# Changing an antibody Fv against an HTH marR-type protein

The target is an HTH marR-type domain-containing protein from the Terrabacteria group.

Target sequence: MERNLSLNLHVLTARLDRAADRILRTEHNVSYSRFVALTMVGELGASTQRTLAEYLGVTEPSVSRMTAVLASDGLLDVQPDPVGGNRRRLSLTDEGKRLVATIQQSLEDRLAGLVARSGVPYDEYAEHTARLLSTFDRLEQEAGR

Starting Fv, numbered sequentially along each chain: VH: EVQLVESGGGLIQPGGSLRLSCVVSGFSLYWKAMSWIRQAPGKGLEWVSVIIIMGKTYYADSVKGRFTISRDSSQNTLYLQMNSLRAEDTAVYYCARLKNEENAWGQGTLVTVSS VL: DIQMTQSPSPLSASVGDRVTITCQASQDISHNLNWYQQKPGKAPKLLIHDSSKRQAGVPSRFSGSGSGTDFTFTISSLQPEDIATYYCQQNDSLSVTFGGGTKVEIK

Co-folded model of the target and the binder:
Amino acid sequence: MERNLSLNLHVLTARLDRAADRILRTEHNVSYSRFVALTMVGELGASTQRTLAEYLGVTEPSVSRMTAVLASDGLLDVQPDPVGGNRRRLSLTDEGKRLVATIQQSLEDRLAGLVARSGVPYDEYAEHTARLLSTFDRLEQEAGR
Amino acid sequence: EVQLVESGGGLIQPGGSLRLSCVVSGFSLYWKAMSWIRQAPGKGLEWVSVIIIMGKTYYADSVKGRFTISRDSSQNTLYLQMNSLRAEDTAVYYCARLKNEENAWGQGTLVTVSS
Amino acid sequence: DIQMTQSPSPLSASVGDRVTITCQASQDISHNLNWYQQKPGKAPKLLIHDSSKRQAGVPSRFSGSGSGTDFTFTISSLQPEDIATYYCQQNDSLSVTFGGGTKVEIK
Repeated sequence: MERNLSLNLHVLTARLDRAADRILRTEHNVSYSRFVALTMVGELGASTQRTLAEYLGVTEPSVSRMTAVLASDGLLDVQPDPVGGNRRRLSLTDEGKRLVATIQQSLEDRLAGLVARSGVPYDEYAEHTARLLSTFDRLEQEAGR
Repeated sequence: EVQLVESGGGLIQPGGSLRLSCVVSGFSLYWKAMSWIRQAPGKGLEWVSVIIIMGKTYYADSVKGRFTISRDSSQNTLYLQMNSLRAEDTAVYYCARLKNEENAWGQGTLVTVSS
Repeated sequence: DIQMTQSPSPLSASVGDRVTITCQASQDISHNLNWYQQKPGKAPKLLIHDSSKRQAGVPSRFSGSGSGTDFTFTISSLQPEDIATYYCQQNDSLSVTFGGGTKVEIK
């Protein structure tokens, strides 16, 4: 097995994302990206398609297609914005709220289980990864000003 | 009972650094958006930073590059690392959950930046 | 940044008066406008969210209205315990912004 840290972190992250997506599609009939969108609506008050597009880093037409599917699945309410223009107001349905909470708990439990079975000390690994992320954020802020 | 308890404030000279902590009880920080808001003495409220799902962070222009928001979900604690402090950073700093249904604020911790 | 212009500041009124505070956003924020009450030495308390929706436990004398750029907060009958500074706050963006505040005093 490869022992290069950079390569292993990249591969691990990609595998975690794919595993999460498979779990969500199999058990909940929703992609990981759609779950993230639902979470942003429920958690952040991403109450318009424009705002949600900004948070997700995608185009408004892409968000429009995604929110239409989520609405047809009964997870999202899409309402005309009573203030002018063609803005759409977004909110989670009760079923959408329940799904988001269920998935969040499931993903948390599965990662904790993976770490436990691997024998990796959770607290040390969490601290080391947090320090790397903090350093990365600082370097990006210095470069991208 | 939701509680947010800030700590780490104090007196510091310009150019110094401080780390604020906010210990949260009554809900888990996992997947939650959390914010820092500050209020200079006798002044209004000013948003400082937010950390959202997946660890993405956003900052006010006045603090960008100097302040870093972070969290440790295993200890249910939010942090604000403040570097290169200036006199205008003097304020009470609040840890806050701004989601309407779960709106909650800490008591605030005072940061004073003066020579 | 979305600028929030709040008026009046300050405001004096008698017990029982109707108090009106206005807030104007620099761009269309739909209904994404909250009202907070802050008493001296205390953290802000959310009273009204989404322009007009009262938080649980907030007395019915507090109300809000408006959309787009122009918003109004009303205390229908001012009580002595309502002495505070009131702030509007937009949350149409992650970078929330607050109005300058309106200090309400009893004369």

Every structure and effect on binding here is a computational prediction, not a measurement.

Candidate 1. Problem: How does changing VH isoleucine 53 to tyrosine, VH lysine 99 to threonine and VL aspartate 28 to tyrosine affect binding? Solution: Predicted binding erodes sharply. Originally, VH Ile53 rests on target Thr39 and Met40, VH Lys99 hydrogen-bonds to the target's Gly42 backbone, and VL Asp28 forms a salt bridge with target Arg87. The variant cannot be placed reliably, so no single change can be blamed.

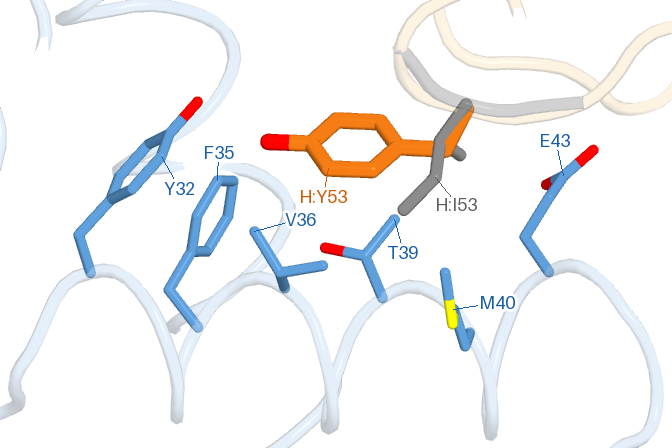
VH isoleucine 53 (old side chain, gray) to tyrosine (new, orange), overlaid on the earlier pose near target Thr39 and Met40 (blue). Dashes in these pictures mark polar contacts in a single prediction; the text goes by what most predictions agree on, which may be fewer bonds.

Candidate 2. Problem: Could VH glutamate 101 to arginine weaken the interaction? Solution: Yes, it is predicted to. Neither side chain at this CDR-H3 position steadily contacts the target, but VL Leu94 loses its backbone hydrogen bond to target Tyr55. The charge reversal may act indirectly.

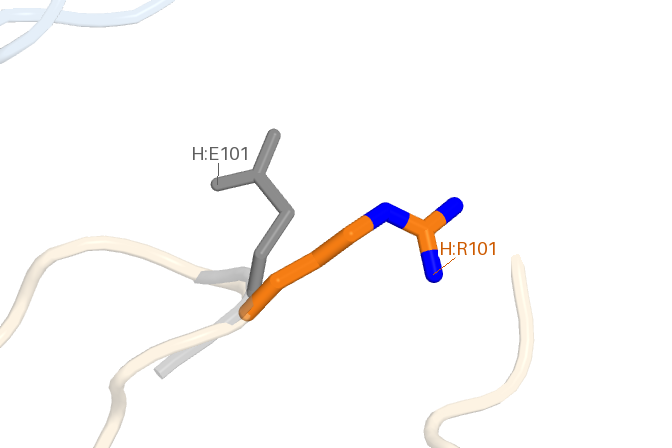
VH glutamate 101 to arginine, with no target residue close enough to draw.

Candidate 3. Problem: Do VL aspartate 28 to histidine and VL histidine 31 to tryptophan leave binding unchanged? Solution: Yes, predicted binding is about the same. In CDR-L1, His28 trades the salt bridge and backbone hydrogen bond with target Arg87 for contact with target Val83. VL Trp31 extends its reach from target Pro82 to Asp81 and Arg89, perhaps offsetting that loss.

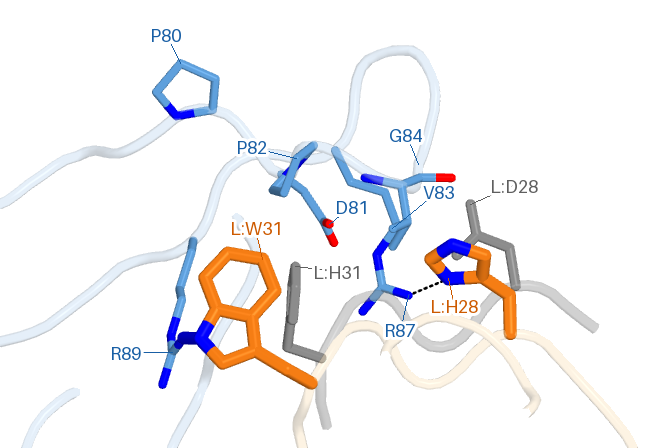
VL histidine 31 to tryptophan and aspartate 28 to histidine, near target Pro82, Val83, Arg87 and Arg89.

Candidate 4. Problem: Does the VL serine 93 to alanine variant bind more tightly than the current lead? Solution: No, it is expected to bind about as tightly. This CDR-L3 serine only grazes target Tyr55, and alanine has no steady contact, suggesting the hydroxyl matters little. Despite new contacts elsewhere, the starting design remains the current lead.

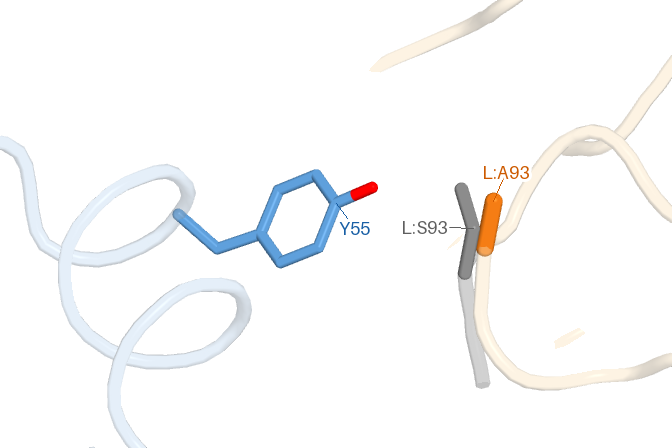
VL serine 93 to alanine, beside target Tyr55.

Candidate 5. Problem: What does VL aspartate 92 to lysine do to binding? Solution: It boosts predicted binding and becomes the current lead. CDR-L3 gives up a salt bridge to target Arg87, and the lysine merely brushes target Thr51, so local contacts don't explain the gain. It may arise elsewhere: VH Ser28 now hydrogen-bonds to target Glu108, while VH Trp31 bonds to the target's Gln104 backbone and meets its Leu107.

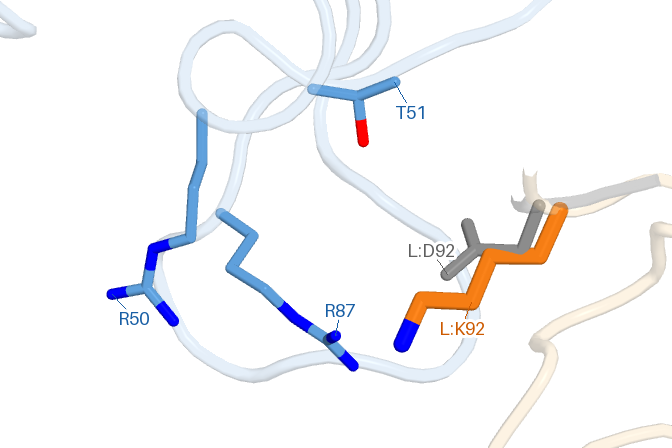
VL aspartate 92 to lysine, with target Arg50, Thr51 and Arg87.

Candidate 6. Problem: Could VH tryptophan 31 to threonine with VH alanine 33 to isoleucine weaken the interaction? Solution: Yes, a large loss is predicted. The CDR-H1 tryptophan lies against target Phe35, Gln104, Leu107 and Glu108, whereas threonine offers only a hydrogen bond to Gln104. VH Ile33 keeps the backbone bond to target Glu43 and adds packing there. Losing the broad ring is the likelier cause, though the changes come together.

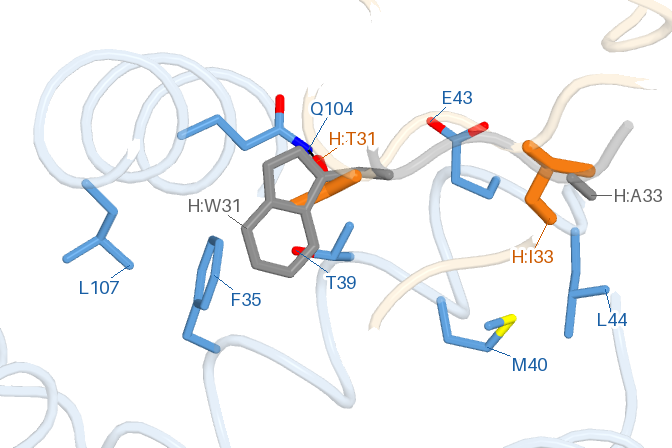
VH tryptophan 31 to threonine and alanine 33 to isoleucine, near target Phe35, Glu43 and Gln104.

Candidate 7. Problem: Do VH tryptophan 31 to glutamine, VL histidine 31 to methionine and VL asparagine 32 to histidine leave binding unchanged? Solution: No, computed binding drops steeply. In the current lead, VL His31 sits against target Pro82, and VL Asn32 skims target Ala46 and Arg89. Removing VH Trp31 is again a suspect, but the variant's structure is too uncertain to tell.

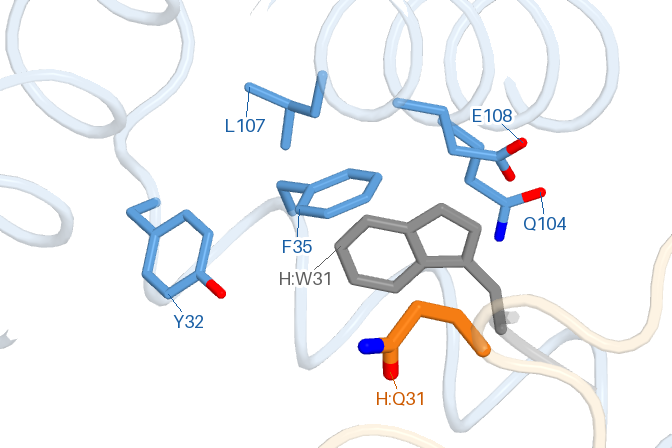
VH tryptophan 31 to glutamine, overlaid on the earlier pose near target Phe35, Gln104 and Glu108.

Candidate 8. Problem: With VL Lys92 now present, does VH glutamate 101 to arginine give tighter binding? Solution: No, modelled binding is much weaker. The position still lacks a steady partner, yet VH Trp31 loses its bond to the target's Gln104 backbone, and VH Ile52 and Ile53 leave target Tyr55 and Val36, respectively. Again the harm looks indirect.

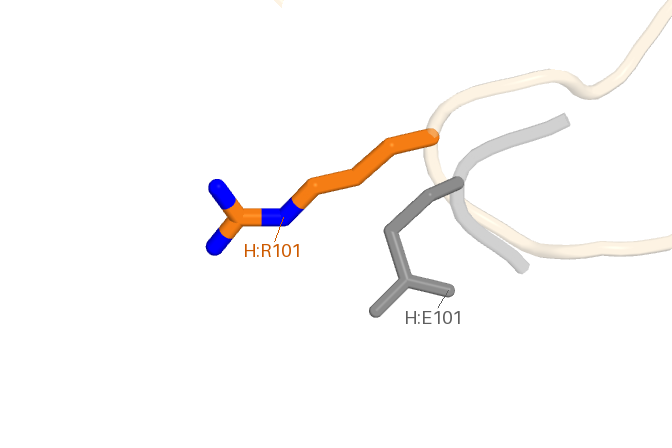
VH glutamate 101 to arginine, with no target residue within drawing range.

Candidate 9. Problem: How do VH lysine 99 to valine, VH glutamate 101 to arginine and VL leucine 94 to alanine alter binding? Solution: They greatly erode predicted binding, and no dependable pose emerges. At stake are the VH Lys99 bond to target Gly42 and VL Leu94's packing against target Leu44 and Tyr55. The arginine, already unfavorable alone, plausibly contributes.

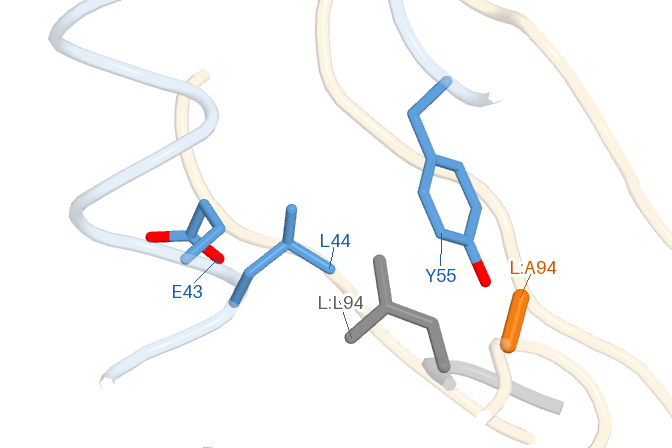
VL leucine 94 to alanine, overlaid on the earlier pose near target Glu43, Leu44 and Tyr55.

Candidate 10. Problem: Could VH tyrosine 30 to glutamate plus VL asparagine 32 to glutamine weaken the interaction? Solution: Yes, weaker binding is expected. VH position 30 still meets target Glu108, but now brings a like charge that may repel it. VL Gln32 shifts a faint contact from target Ala46 and Arg89 to Gly45 and Ser47. CDR-H2 also loses packing against target Val36 and Tyr55.

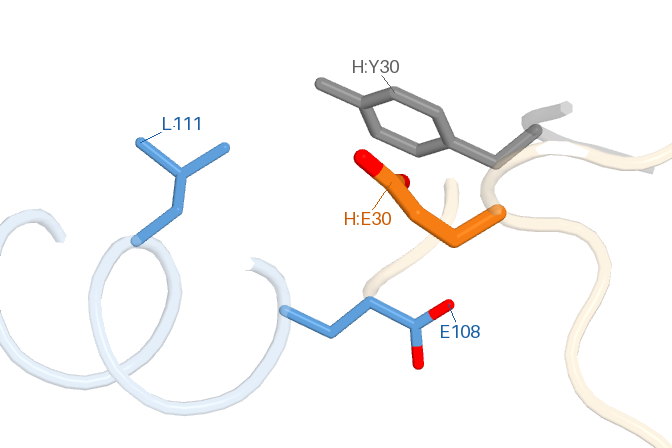
VH tyrosine 30 to glutamate, with target Glu108 and Leu111.

Candidate 11. Problem: Do VH alanine 33 to phenylalanine and VL histidine 31 to leucine leave binding unchanged? Solution: No, predicted binding goes up, and both changes join the current lead. VH Phe33 retains the backbone hydrogen bond to target Glu43 and adds packing against the target's helical Met40, Glu43 and Leu44. VL Leu31 simply keeps the contact with target Pro82, so covering that largely hydrophobic patch is the likelier benefit.

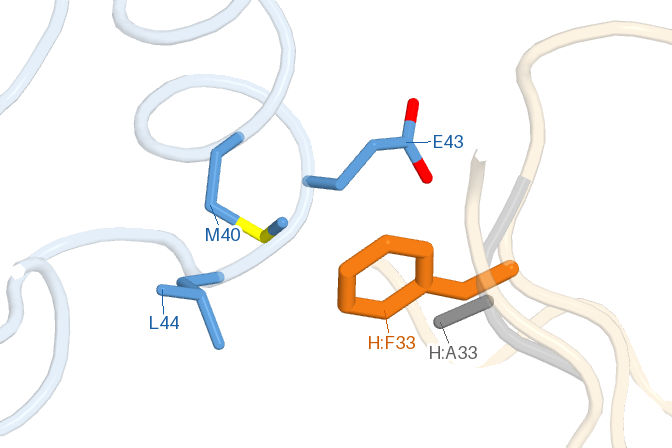
VH alanine 33 to phenylalanine, with target Met40, Glu43 and Leu44.

Candidate 12. Problem: Does a variant with VH tyrosine 58 to phenylalanine and VL leucine 31 to valine bind more tightly? Solution: No, about as tightly in the prediction. VH Phe58 in CDR-H2 still lies against target Tyr55, and VL Val31 against target Pro82. These contacts seem to need neither the hydroxyl nor the longer chain. Neither change is kept.

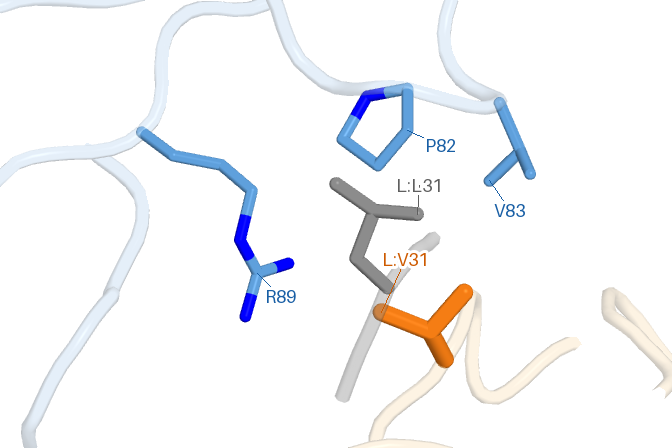
VL leucine 31 to valine, with target Pro82, Val83 and Arg89.

Candidate 13. Problem: What do VH isoleucine 52 to valine, VL serine 93 to glycine and VL leucine 94 to alanine do to binding? Solution: They boost computed binding, and all are carried forward. VL Ala94 gives up target Leu44 but stays against target Tyr55 and gains a backbone hydrogen bond to it. VL Gly93 newly brushes target Leu44, Thr51 and Tyr55, while VH position 52 has no steady contact before or after. Smaller residues may let CDR-L3 settle closer, though no change is isolated. VH Trp31 also exchanges target Leu107 and Glu108 for Tyr32.

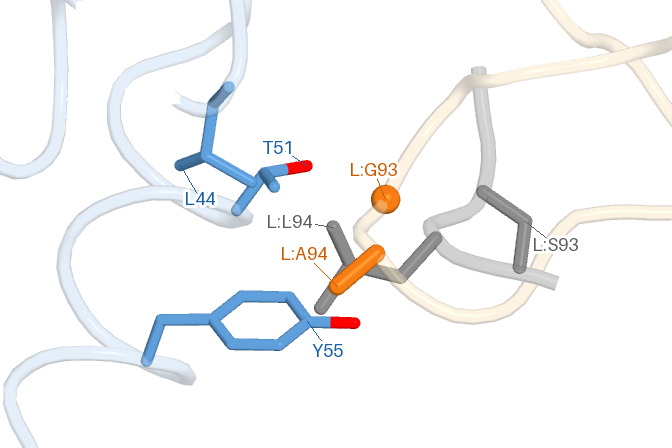
VL leucine 94 to alanine and serine 93 to glycine, with target Leu44, Thr51 and Tyr55.

Candidate 14. Problem: Could VH phenylalanine 33 to tyrosine with VL glycine 93 to serine weaken the interaction? Solution: Yes, predicted binding falls heavily, with no trustworthy placement. The tyrosine's hydroxyl may fit poorly against target Met40, Glu43 and Leu44, or serine may constrain the altered CDR-L3. Earlier leads tolerate that serine, making tyrosine the stronger suspect.

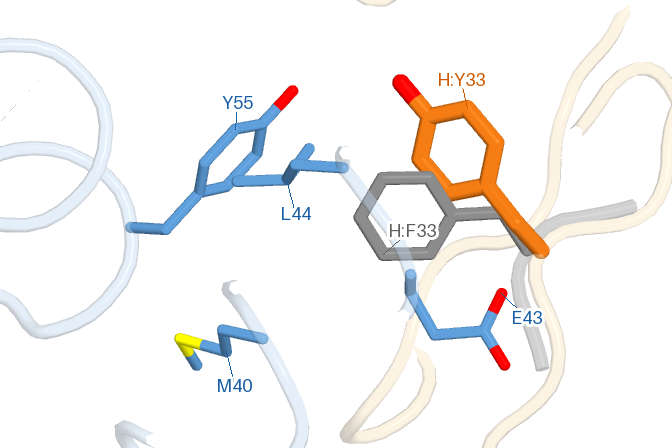
VH phenylalanine 33 to tyrosine, with target Met40, Glu43, Leu44 and Tyr55.

Candidate 15. Problem: Does VH phenylalanine 33 to serine leave binding unchanged? Solution: No, modelled binding goes far down. Serine loses target Met40 and Leu44 and scarcely reaches Glu43. VH Lys99 also loses a salt bridge to target Glu43, and VL Asn32 a bond to the target's Ala46 backbone. This lone change suggests the ring both covers the patch and steadies other contacts.

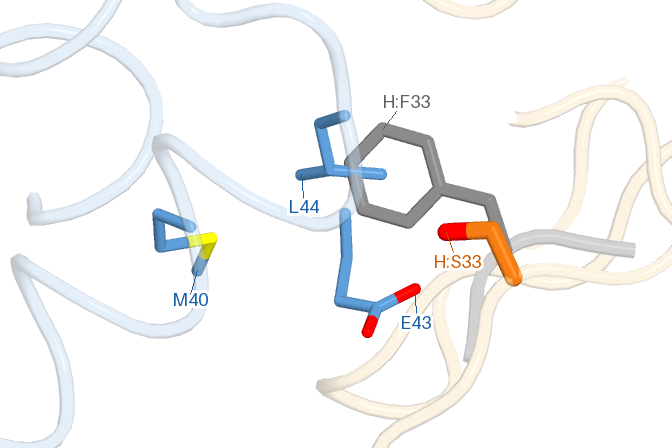
VH phenylalanine 33 to serine, with target Met40, Glu43 and Leu44.

The best design is candidate 13, predicted to bind far better than the start. It carries VH Phe33 and Val52 with VL Leu31, Lys92, Gly93 and Ala94.

Final sequence: VH: EVQLVESGGGLIQPGGSLRLSCVVSGFSLYWKFMSWIRQAPGKGLEWVSVIVIMGKTYYADSVKGRFTISRDSSQNTLYLQMNSLRAEDTAVYYCARLKNEENAWGQGTLVTVSS VL: DIQMTQSPSPLSASVGDRVTITCQASQDISLNLNWYQQKPGKAPKLLIHDSSKRQAGVPSRFSGSGSGTDFTFTISSLQPEDIATYYCQQNKGASVTFGGGTKVEIK

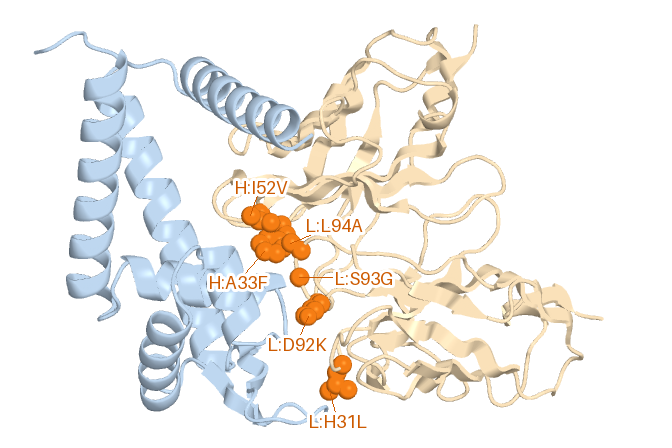
The final complex, with the target pale blue, the binder pale orange and the changed side chains as orange spheres.

The predictions favor large aromatics in CDR-H1: VH Trp31 against target Tyr32, Phe35, Thr39 and Gln104, and VH Phe33 against target Met40, Glu43 and Leu44. Positive VH Arg97 and Lys99 pair with target Glu43, and negative VL Asp28 with target Arg87. Around target Tyr55, they favor an aromatic at VH 58 and, tentatively, small residues at VL 93 and 94. Lysine is preferred to aspartate at VL 92, while VL 31 accepts several side chains against target Pro82. They disfavor serine at VH 33 and arginine at VH 101. Less certainly, because the evidence comes from combined changes, they also argue against tyrosine at VH 33, a smaller polar residue at VH 31, and an acid at VH 30 facing target Glu108.